Side-chain replacements in a minibinder against LppC

The target was LppC, a putative lipoprotein from Enterobacteriaceae.

Target sequence: MVPSTFLRSKPARCLPVLLATLIFAGCGTHTQDQSAAFMQGTSQANSSFYLQQMQQSTNDSKTNWQLLAIRALLQEGKKQQAIDLFNQLPANLNSTQAREQSLLAVEVKLAQNDYQAARNLLAKIDPTNLEQPQQARYWQAQIDASQGKPSLTLLRALIAQQPLLSDAKQRQKKY

Starting binder sequence: SFSPEELRILLRLFRQLYRPFREIARKAAAAGGSPADRRERREAEEGMERSREAIADLRELLQ

Predicted starting complex, target first:
């Protein structure tokens, strides 16, 4: 029995920030919240936009835009650009940036088809320390790194995340 | 509460679980009847059911 409980995570406090950033792509000026959008699920803007924001920013904002750009480049299939930009990340990341970096490192190895390296990196990540959108990416990476042969242990750990969905359904009073 | 985008990501993820659970259940059933094989089969079959339930719940939330 896998003891993982995705449900005790209350990522709702982070979701409004991520949603506001996604909506912003079509609206007016934005604050520092846009650079924190890397905790979102699927990026809605392309890598060119994030690279432009990165070059217009400094310090933590620049790094946050850089993290978004790396993810978008991977999603666009621009693997070498993503790898190069990943290797240019500064050494002194804050804890939120470091968690995103660790997840991107896995995704870079998967893009390179280096599944053993991806599995080694995944073993060092505690998914309970990730925000909810990052946890979804973590579990997808675990499945991808299994190369079509996930263990029962992995599958049980992932299905144990189902109670989060039941709680969401109860809060919406839809059952 | 989850965004529609987050719900679609989770739906894709849970859709990927059913067949692996089914394959594990089939192999455990073919391996015979040891207590470990029976437990593995039961757990895999429970995983199949829970995967179906998660998919149904996610589809309802996306409506």
């Amino acid at each position: 029995m896998v003891p993982s409980t995705f449900l005790r995570s209350k990522p709702a406090r982070c979701l409004p920030v991520l949603l506001a950033t996604l909506i912003f792509a079509g609206c007016g000026t934005h604050t520092q919240d846009q650079s924190a959008a890397f905790m979102q699920g699927t990026s809605q803007a392309n890598s060119s936009f994030y690279l432009q924001q990165m070059q217009q920013s400094t310090n933590d904002s620049k790094t946050n835009w850089q993290l978004l750009a790396i993810r978008a480049l991977l999603q666009e299939g621009k693997k070498q650009q993503a790898i190069d930009l990943f290797n240019q990340l500064p050494a002194n990341l804050n804890s939120t940036q470091a968690r995103e970096q660790s997840l991107l490192a896995v995704e870079v190895k998967l893009a390179q088809n280096d599944y053993q390296a991806a599995r080694n990196l995944l073993a060092k990540i505690d998914p309970t320390n990730l925000e909810q959108p990052q946890q979804a990416r973590y579990w997808q990476a675990q499945i991808d790194a299994s190369q079509g042969k996930p263990s029962l242990t992995l599958l049980r750990a992932l299905i144990a995340q189902q109670p989060l969905l039941s709680d969401a359904k109860q809060r919406q009073k839809k059952y | 509460s989850f965004s529609p985008e987050e719900l679609r990501i989770l739906l894709r993820l849970f859709r990927q679980l059913y067949r692996p659970f089914r394959e594990i259940a089939r192999k455990a059933a073919a391996a015979g009847g040891s207590p470990a094989d029976r437990r593995e089969r039961r757990e895999a079959e429970e995983g199949m059911e829970r995967s179906r339930e998660a998919i149904a719940d996610l589809r309802e939330l996306l409506q």

All structures here are predictions, and every reported effect rests on a computed assessment of the interface rather than on measurement.

The first mutant replaced E with D at position 6, in the binder's first helix, where E6 lay against target P133. It ranked about the same as the starting design, which was retained. D6 only grazed target Q40. Shortening the side chain removed the P133 contact at no evident cost, suggesting that this contact contributed little.

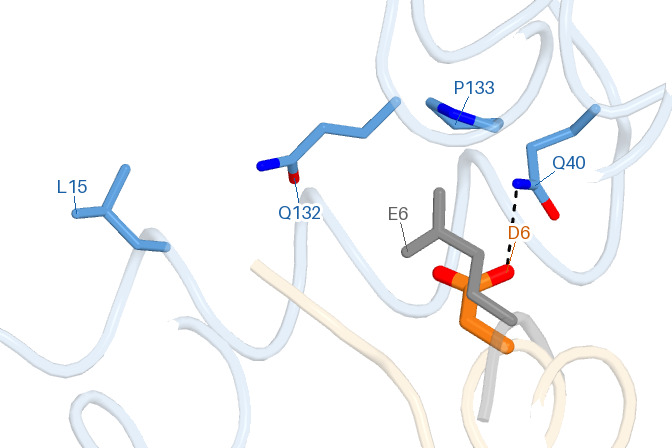
E to D at position 6 near target Q40, Q132 and P133, with the old side chain in gray, the new one in orange and target residues in blue. Throughout, dashed lines are the polar contacts of just the one model drawn; some don't hold up in repeat predictions, and the text doesn't count them.

The replacement S to D at position 1 altered the binder's N-terminal loop, where serine had no consistent contact with the target. Predicted affinity was higher, and this became the best design so far. D1 formed a salt bridge with target R171 and a backbone hydrogen bond to target Q132. Elsewhere, binder L17 gained contact with target L155, and binder L61 with target A168 and K169. A carboxylate within reach of an arginine probably helped to anchor the terminus.

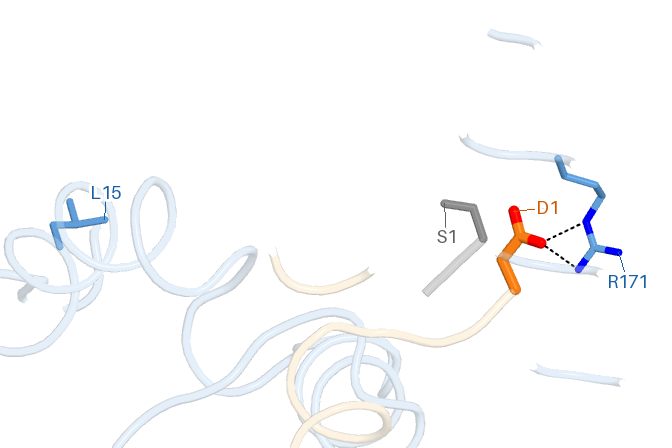
S to D at position 1, with target L15 and R171.

With D1 carried forward, the next replacement was L to Y at position 13. This leucine in the first helix nestled against target W139, Q140 and I143. The calculation strongly disfavored the mutant, and leucine stayed. No reliable binding pose emerged, so its contacts could not be read. A rigid aromatic ring may have been too large for the space that leucine filled.

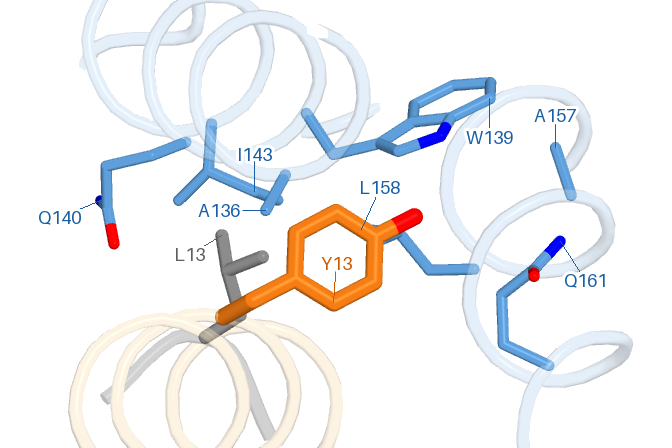
L to Y at position 13, overlaid on the earlier design's pose, with target A136, W139, Q140, I143 and L158.

One helical turn along, binder L17 touched target I143, L155 and L158, and was changed from L to K. This was predicted to destabilize the complex severely and was discarded. The model could not place the binder with confidence. Lysine would have brought a charge among aliphatic side chains, which offer nothing to compensate for stripping away its water.

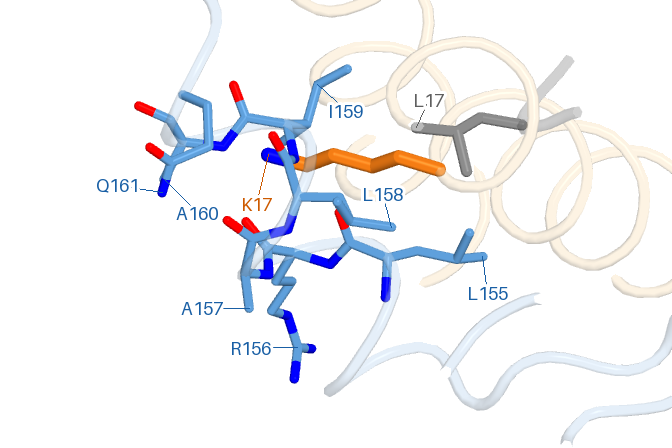
L to K at position 17, overlaid on the earlier design's pose, with target L155, L158 and I159.

The replacement P to Y at position 20 involved a first-helix proline resting on target P150 and L155. The mutant ranked higher and became the best design so far. Y20 kept those contacts and extended to target G148, while binder L17 gained target I159 and a few contacts elsewhere were lost. The ring probably covered more of the target's loop, where glycine and proline offer an accessible surface. Removing a proline may also have made the binder's helix more regular.

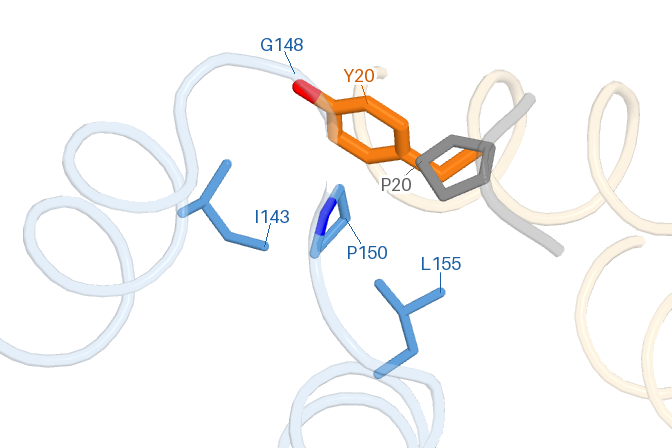
P to Y at position 20, with target I143, G148, P150 and L155.

In the design carrying D1 and Y20, F to L at position 14 changed a first-helix residue that packed against target I159, Q162 and L165. Predicted affinity was much lower, so phenylalanine remained. The mutant had no dependable pose. Since leucine is also hydrophobic, the site seemed to require something more, perhaps the reach and flat face of the ring.

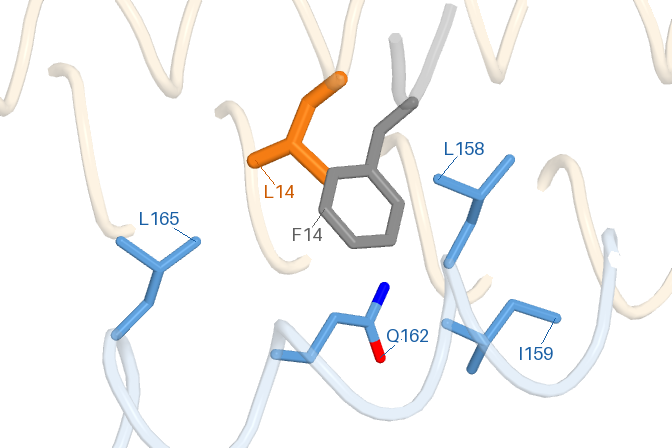
F to L at position 14, with target L158, I159, Q162 and L165.

Another mutant introduced L to F at position 13, where leucine now contacted target W139, Q140, I143 and L158. It was computed to be highly unfavorable and was dropped. As with tyrosine, the binder's placement was uncertain. Phenylalanine lacks tyrosine's hydroxyl, so the bulk or shape of the ring was the likelier problem in both cases.

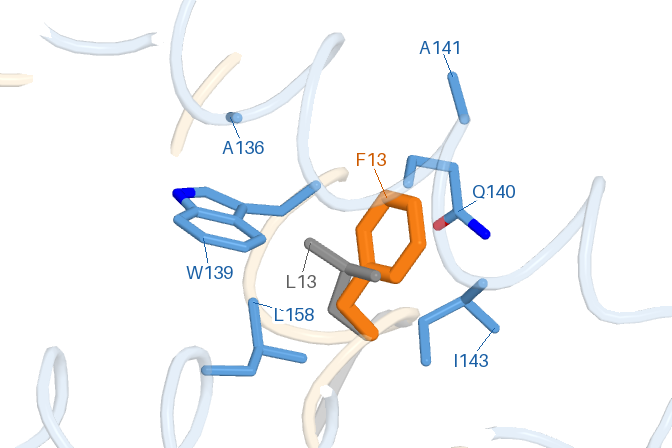
L to F at position 13, overlaid on the earlier design's pose, with target A136, W139, Q140, I143 and L158.

In the binder's second helix, E to Q at position 43 neutralized a residue that formed a salt bridge with target R156. The ranking was essentially unchanged, and glutamate was kept. Q43 lay against target L152 and R156. Binder F21 and I24 gained contact with target L152, while hydrogen bonds from binder D1 and E5 disappeared. Either the salt bridge was worth little or the new packing offset its loss.

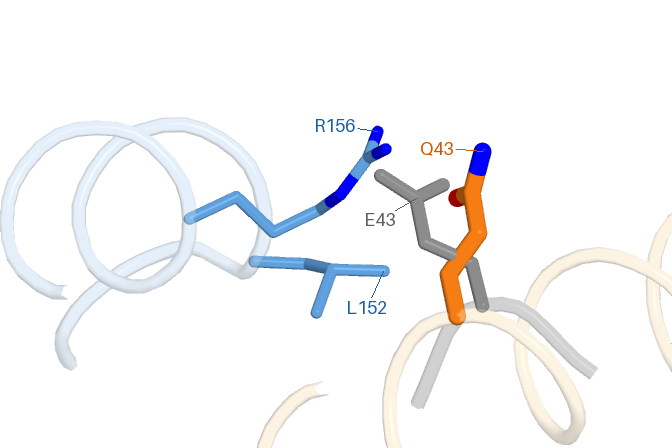
E to Q at position 43, with target L152 and R156.

Near the end of the same helix, binder L61 leaned on target K169 and Q172. The replacement L to E at position 61 was predicted to destabilize the complex greatly and was not kept. No trustworthy pose was found. Although a nearby lysine might seem to invite an acid, leucine had probably been using the nonpolar stems of these target side chains, a role poorly suited to glutamate.

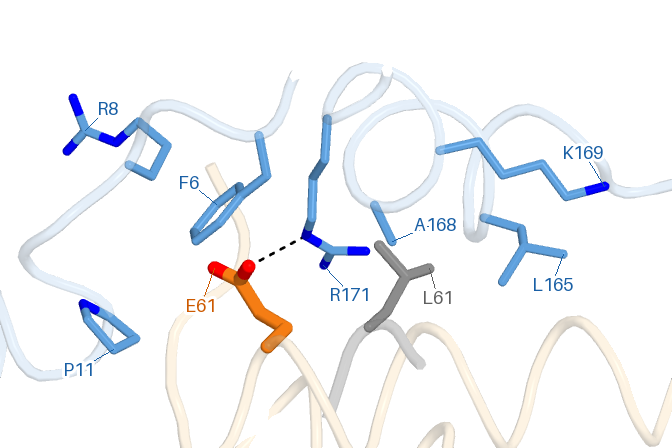
L to E at position 61, with target L165, A168, K169 and R171.

The replacement L to E at position 58 changed a second-helix residue in contact with target L165. This mutant ranked far lower and was set aside. E58 made a hydrogen bond to target S166 in place of the leucine packing, and binder F2 lost target A168. The new bond apparently could not pay for putting a charge beside a hydrophobic patch.

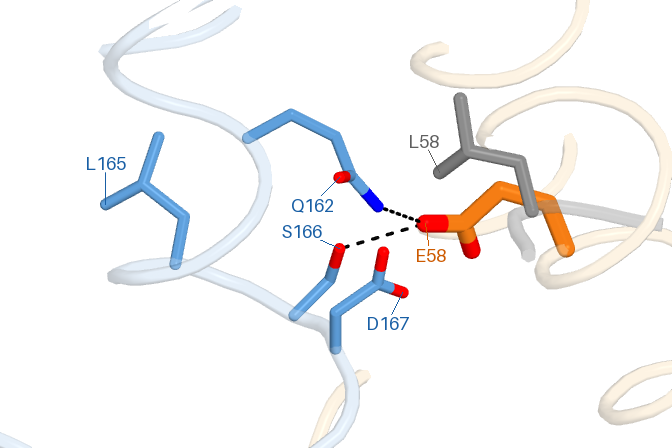
L to E at position 58, with target Q162, L165, S166 and D167.

Binder R50, also in the second helix, touched target I159 before the replacement R to S at position 50. The calculation disfavored the change, and arginine stayed. S50 still contacted I159, so the local contacts did not readily explain the result. Serine's smaller surface or weaker preference for helices may have contributed.

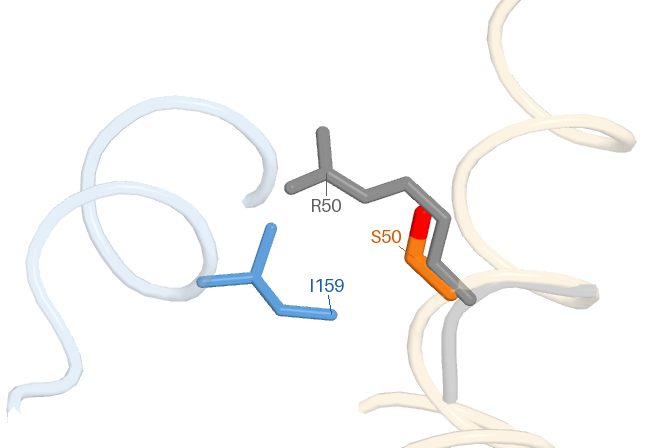
R to S at position 50, with the old binder overlaid on the new pose, beside target I159.

Next came D to Y at position 57 in the second helix. The aspartate hydrogen-bonded to target S166, and both packed against and formed a salt bridge with target K169. Predicted affinity fell sharply, and the replacement was rejected. The model gave no convincing arrangement of the complex. Tyrosine removed the charge pairing and added bulk, and either could have been responsible.

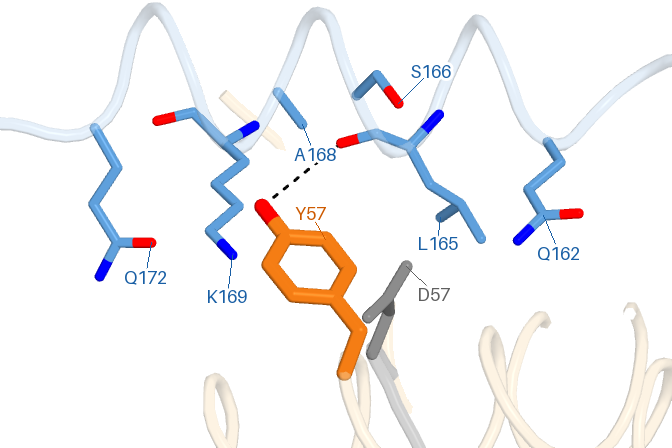
D to Y at position 57, with target L165, S166, K169 and Q172.

The replacement L to T at position 58 again changed the binder leucine lying on target L165. Its computed effect was roughly neutral, so the best design so far stood. T58 made only marginal contact with L165. That so much of this packing could go suggested that the earlier glutamate had been penalized mainly for its charge.

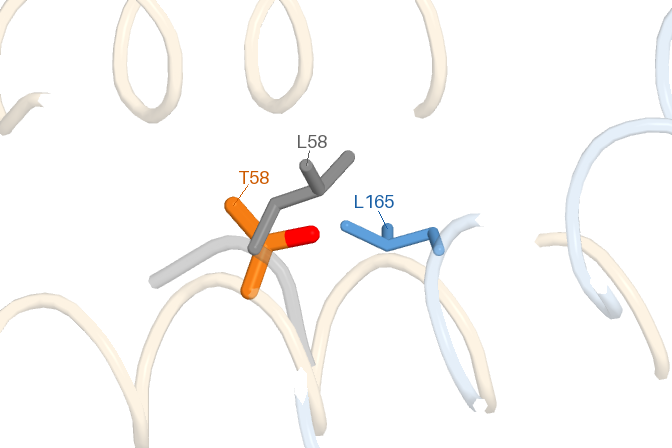
L to T at position 58, with target L165.

Back in the first helix, I to Q at position 9 replaced a residue resting on target A136. The calculation showed no clear preference, and isoleucine was retained. Q9 had no persistent target contact, so the A136 contact appeared dispensable. Binder F21 gained target L152, but it had done so in both neutral and disfavored mutants, making that gain a poor guide to the outcome.

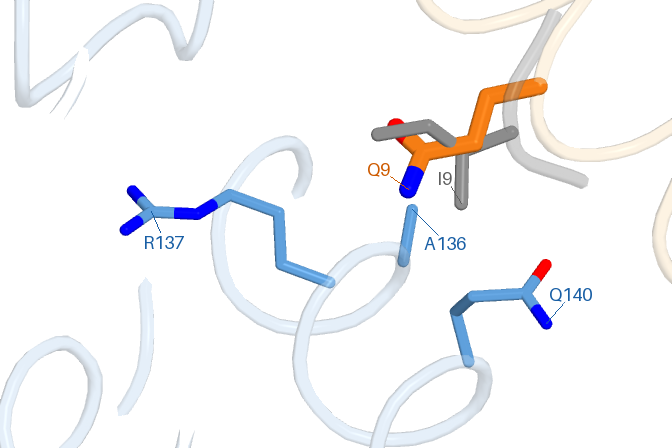
I to Q at position 9, with target A136, R137 and Q140.

The replacement E to R at position 6 reversed the charge of the binder residue lying against target P133. It ranked about level with the best design so far and was not adopted. R6 still touched P133 and hydrogen-bonded to the backbone of target Q40, while the pose shifted and binder D1 and E5 lost hydrogen bonds. Together with the aspartate result, this suggested that position 6 had little preference for length or charge.

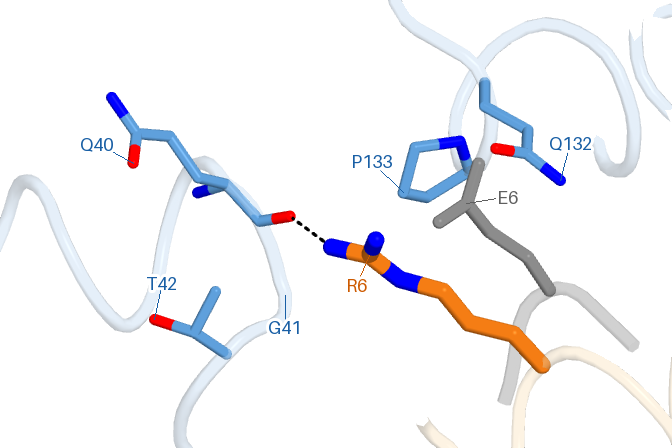
E to R at position 6, with target Q40, G41, T42, Q132 and P133.

Another mutant carried L to I at position 13, where the binder leucine sat against target W139, Q140, I143 and L158. This was predicted to stabilize the complex, and it became the best design so far. I13 touched the same residues, so the contacts alone did not explain the gain. Isoleucine has leucine's volume but branches nearer the backbone, and may have fitted more snugly into a site that had not tolerated rings.

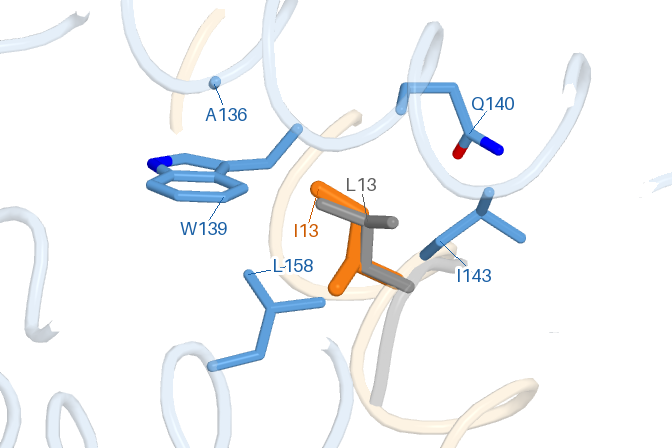
L to I at position 13, with target A136, W139, Q140, I143 and L158.

With I13 in place, F to E at position 14 changed the binder residue packed against target I159 and L165. The mutant was computed to be very unfavorable, and phenylalanine was kept. Its pose could not be established with confidence. Glutamate, like leucine before it, lacked the ring, and it also brought a charge to a nonpolar surface.

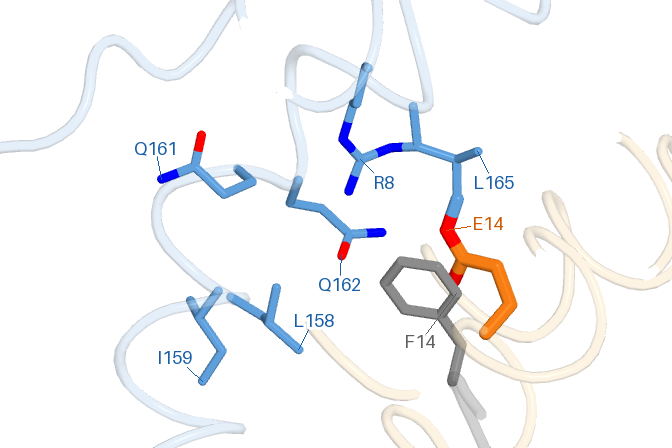
F to E at position 14, with target L158, I159, Q162 and L165.

The best design overall combined S to D at position 1, L to I at position 13 and P to Y at position 20. It ranked far higher than the starting design, and its interface was predicted with confidence.

Final binder sequence: DFSPEELRILLRIFRQLYRYFREIARKAAAAGGSPADRRERREAEEGMERSREAIADLRELLQ

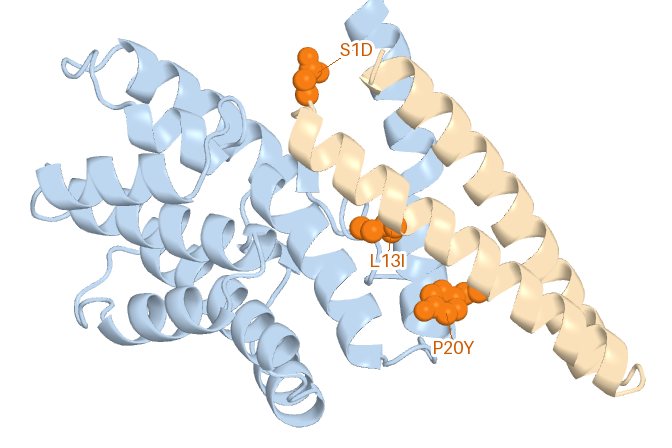
The whole final complex, with the target in pale blue, the binder in pale orange and the side chains that differ from the start as orange spheres.

For this target, the predictions favored a closely fitted hydrophobic face on the binder's first helix. Position 13, against target W139, Q140, I143 and L158, called for a branched aliphatic side chain, with isoleucine ahead of leucine. Position 14 favored phenylalanine over target I159 and L165, and position 17 favored leucine against target L155, L158 and I159. At position 20, tyrosine was preferred for the surface around target G148 and P150.

Around that core, the predictions favored aspartates at binder positions 1 and 57, paired with target R171 and K169. On the second helix they also favored arginine at position 50, an uncharged residue at 58 and leucine at 61. Binder positions 6, 9 and 43 tolerated the replacements tried and seemed to matter less.

The calculations argued against rings at binder position 13, a smaller or acidic residue at 14, lysine at 17, serine at 50, tyrosine at 57, and glutamate at 58 or 61. Added charge was favored at the free terminus, where it found a partner, and was strongly disfavored wherever it replaced a hydrophobic residue packed against the target.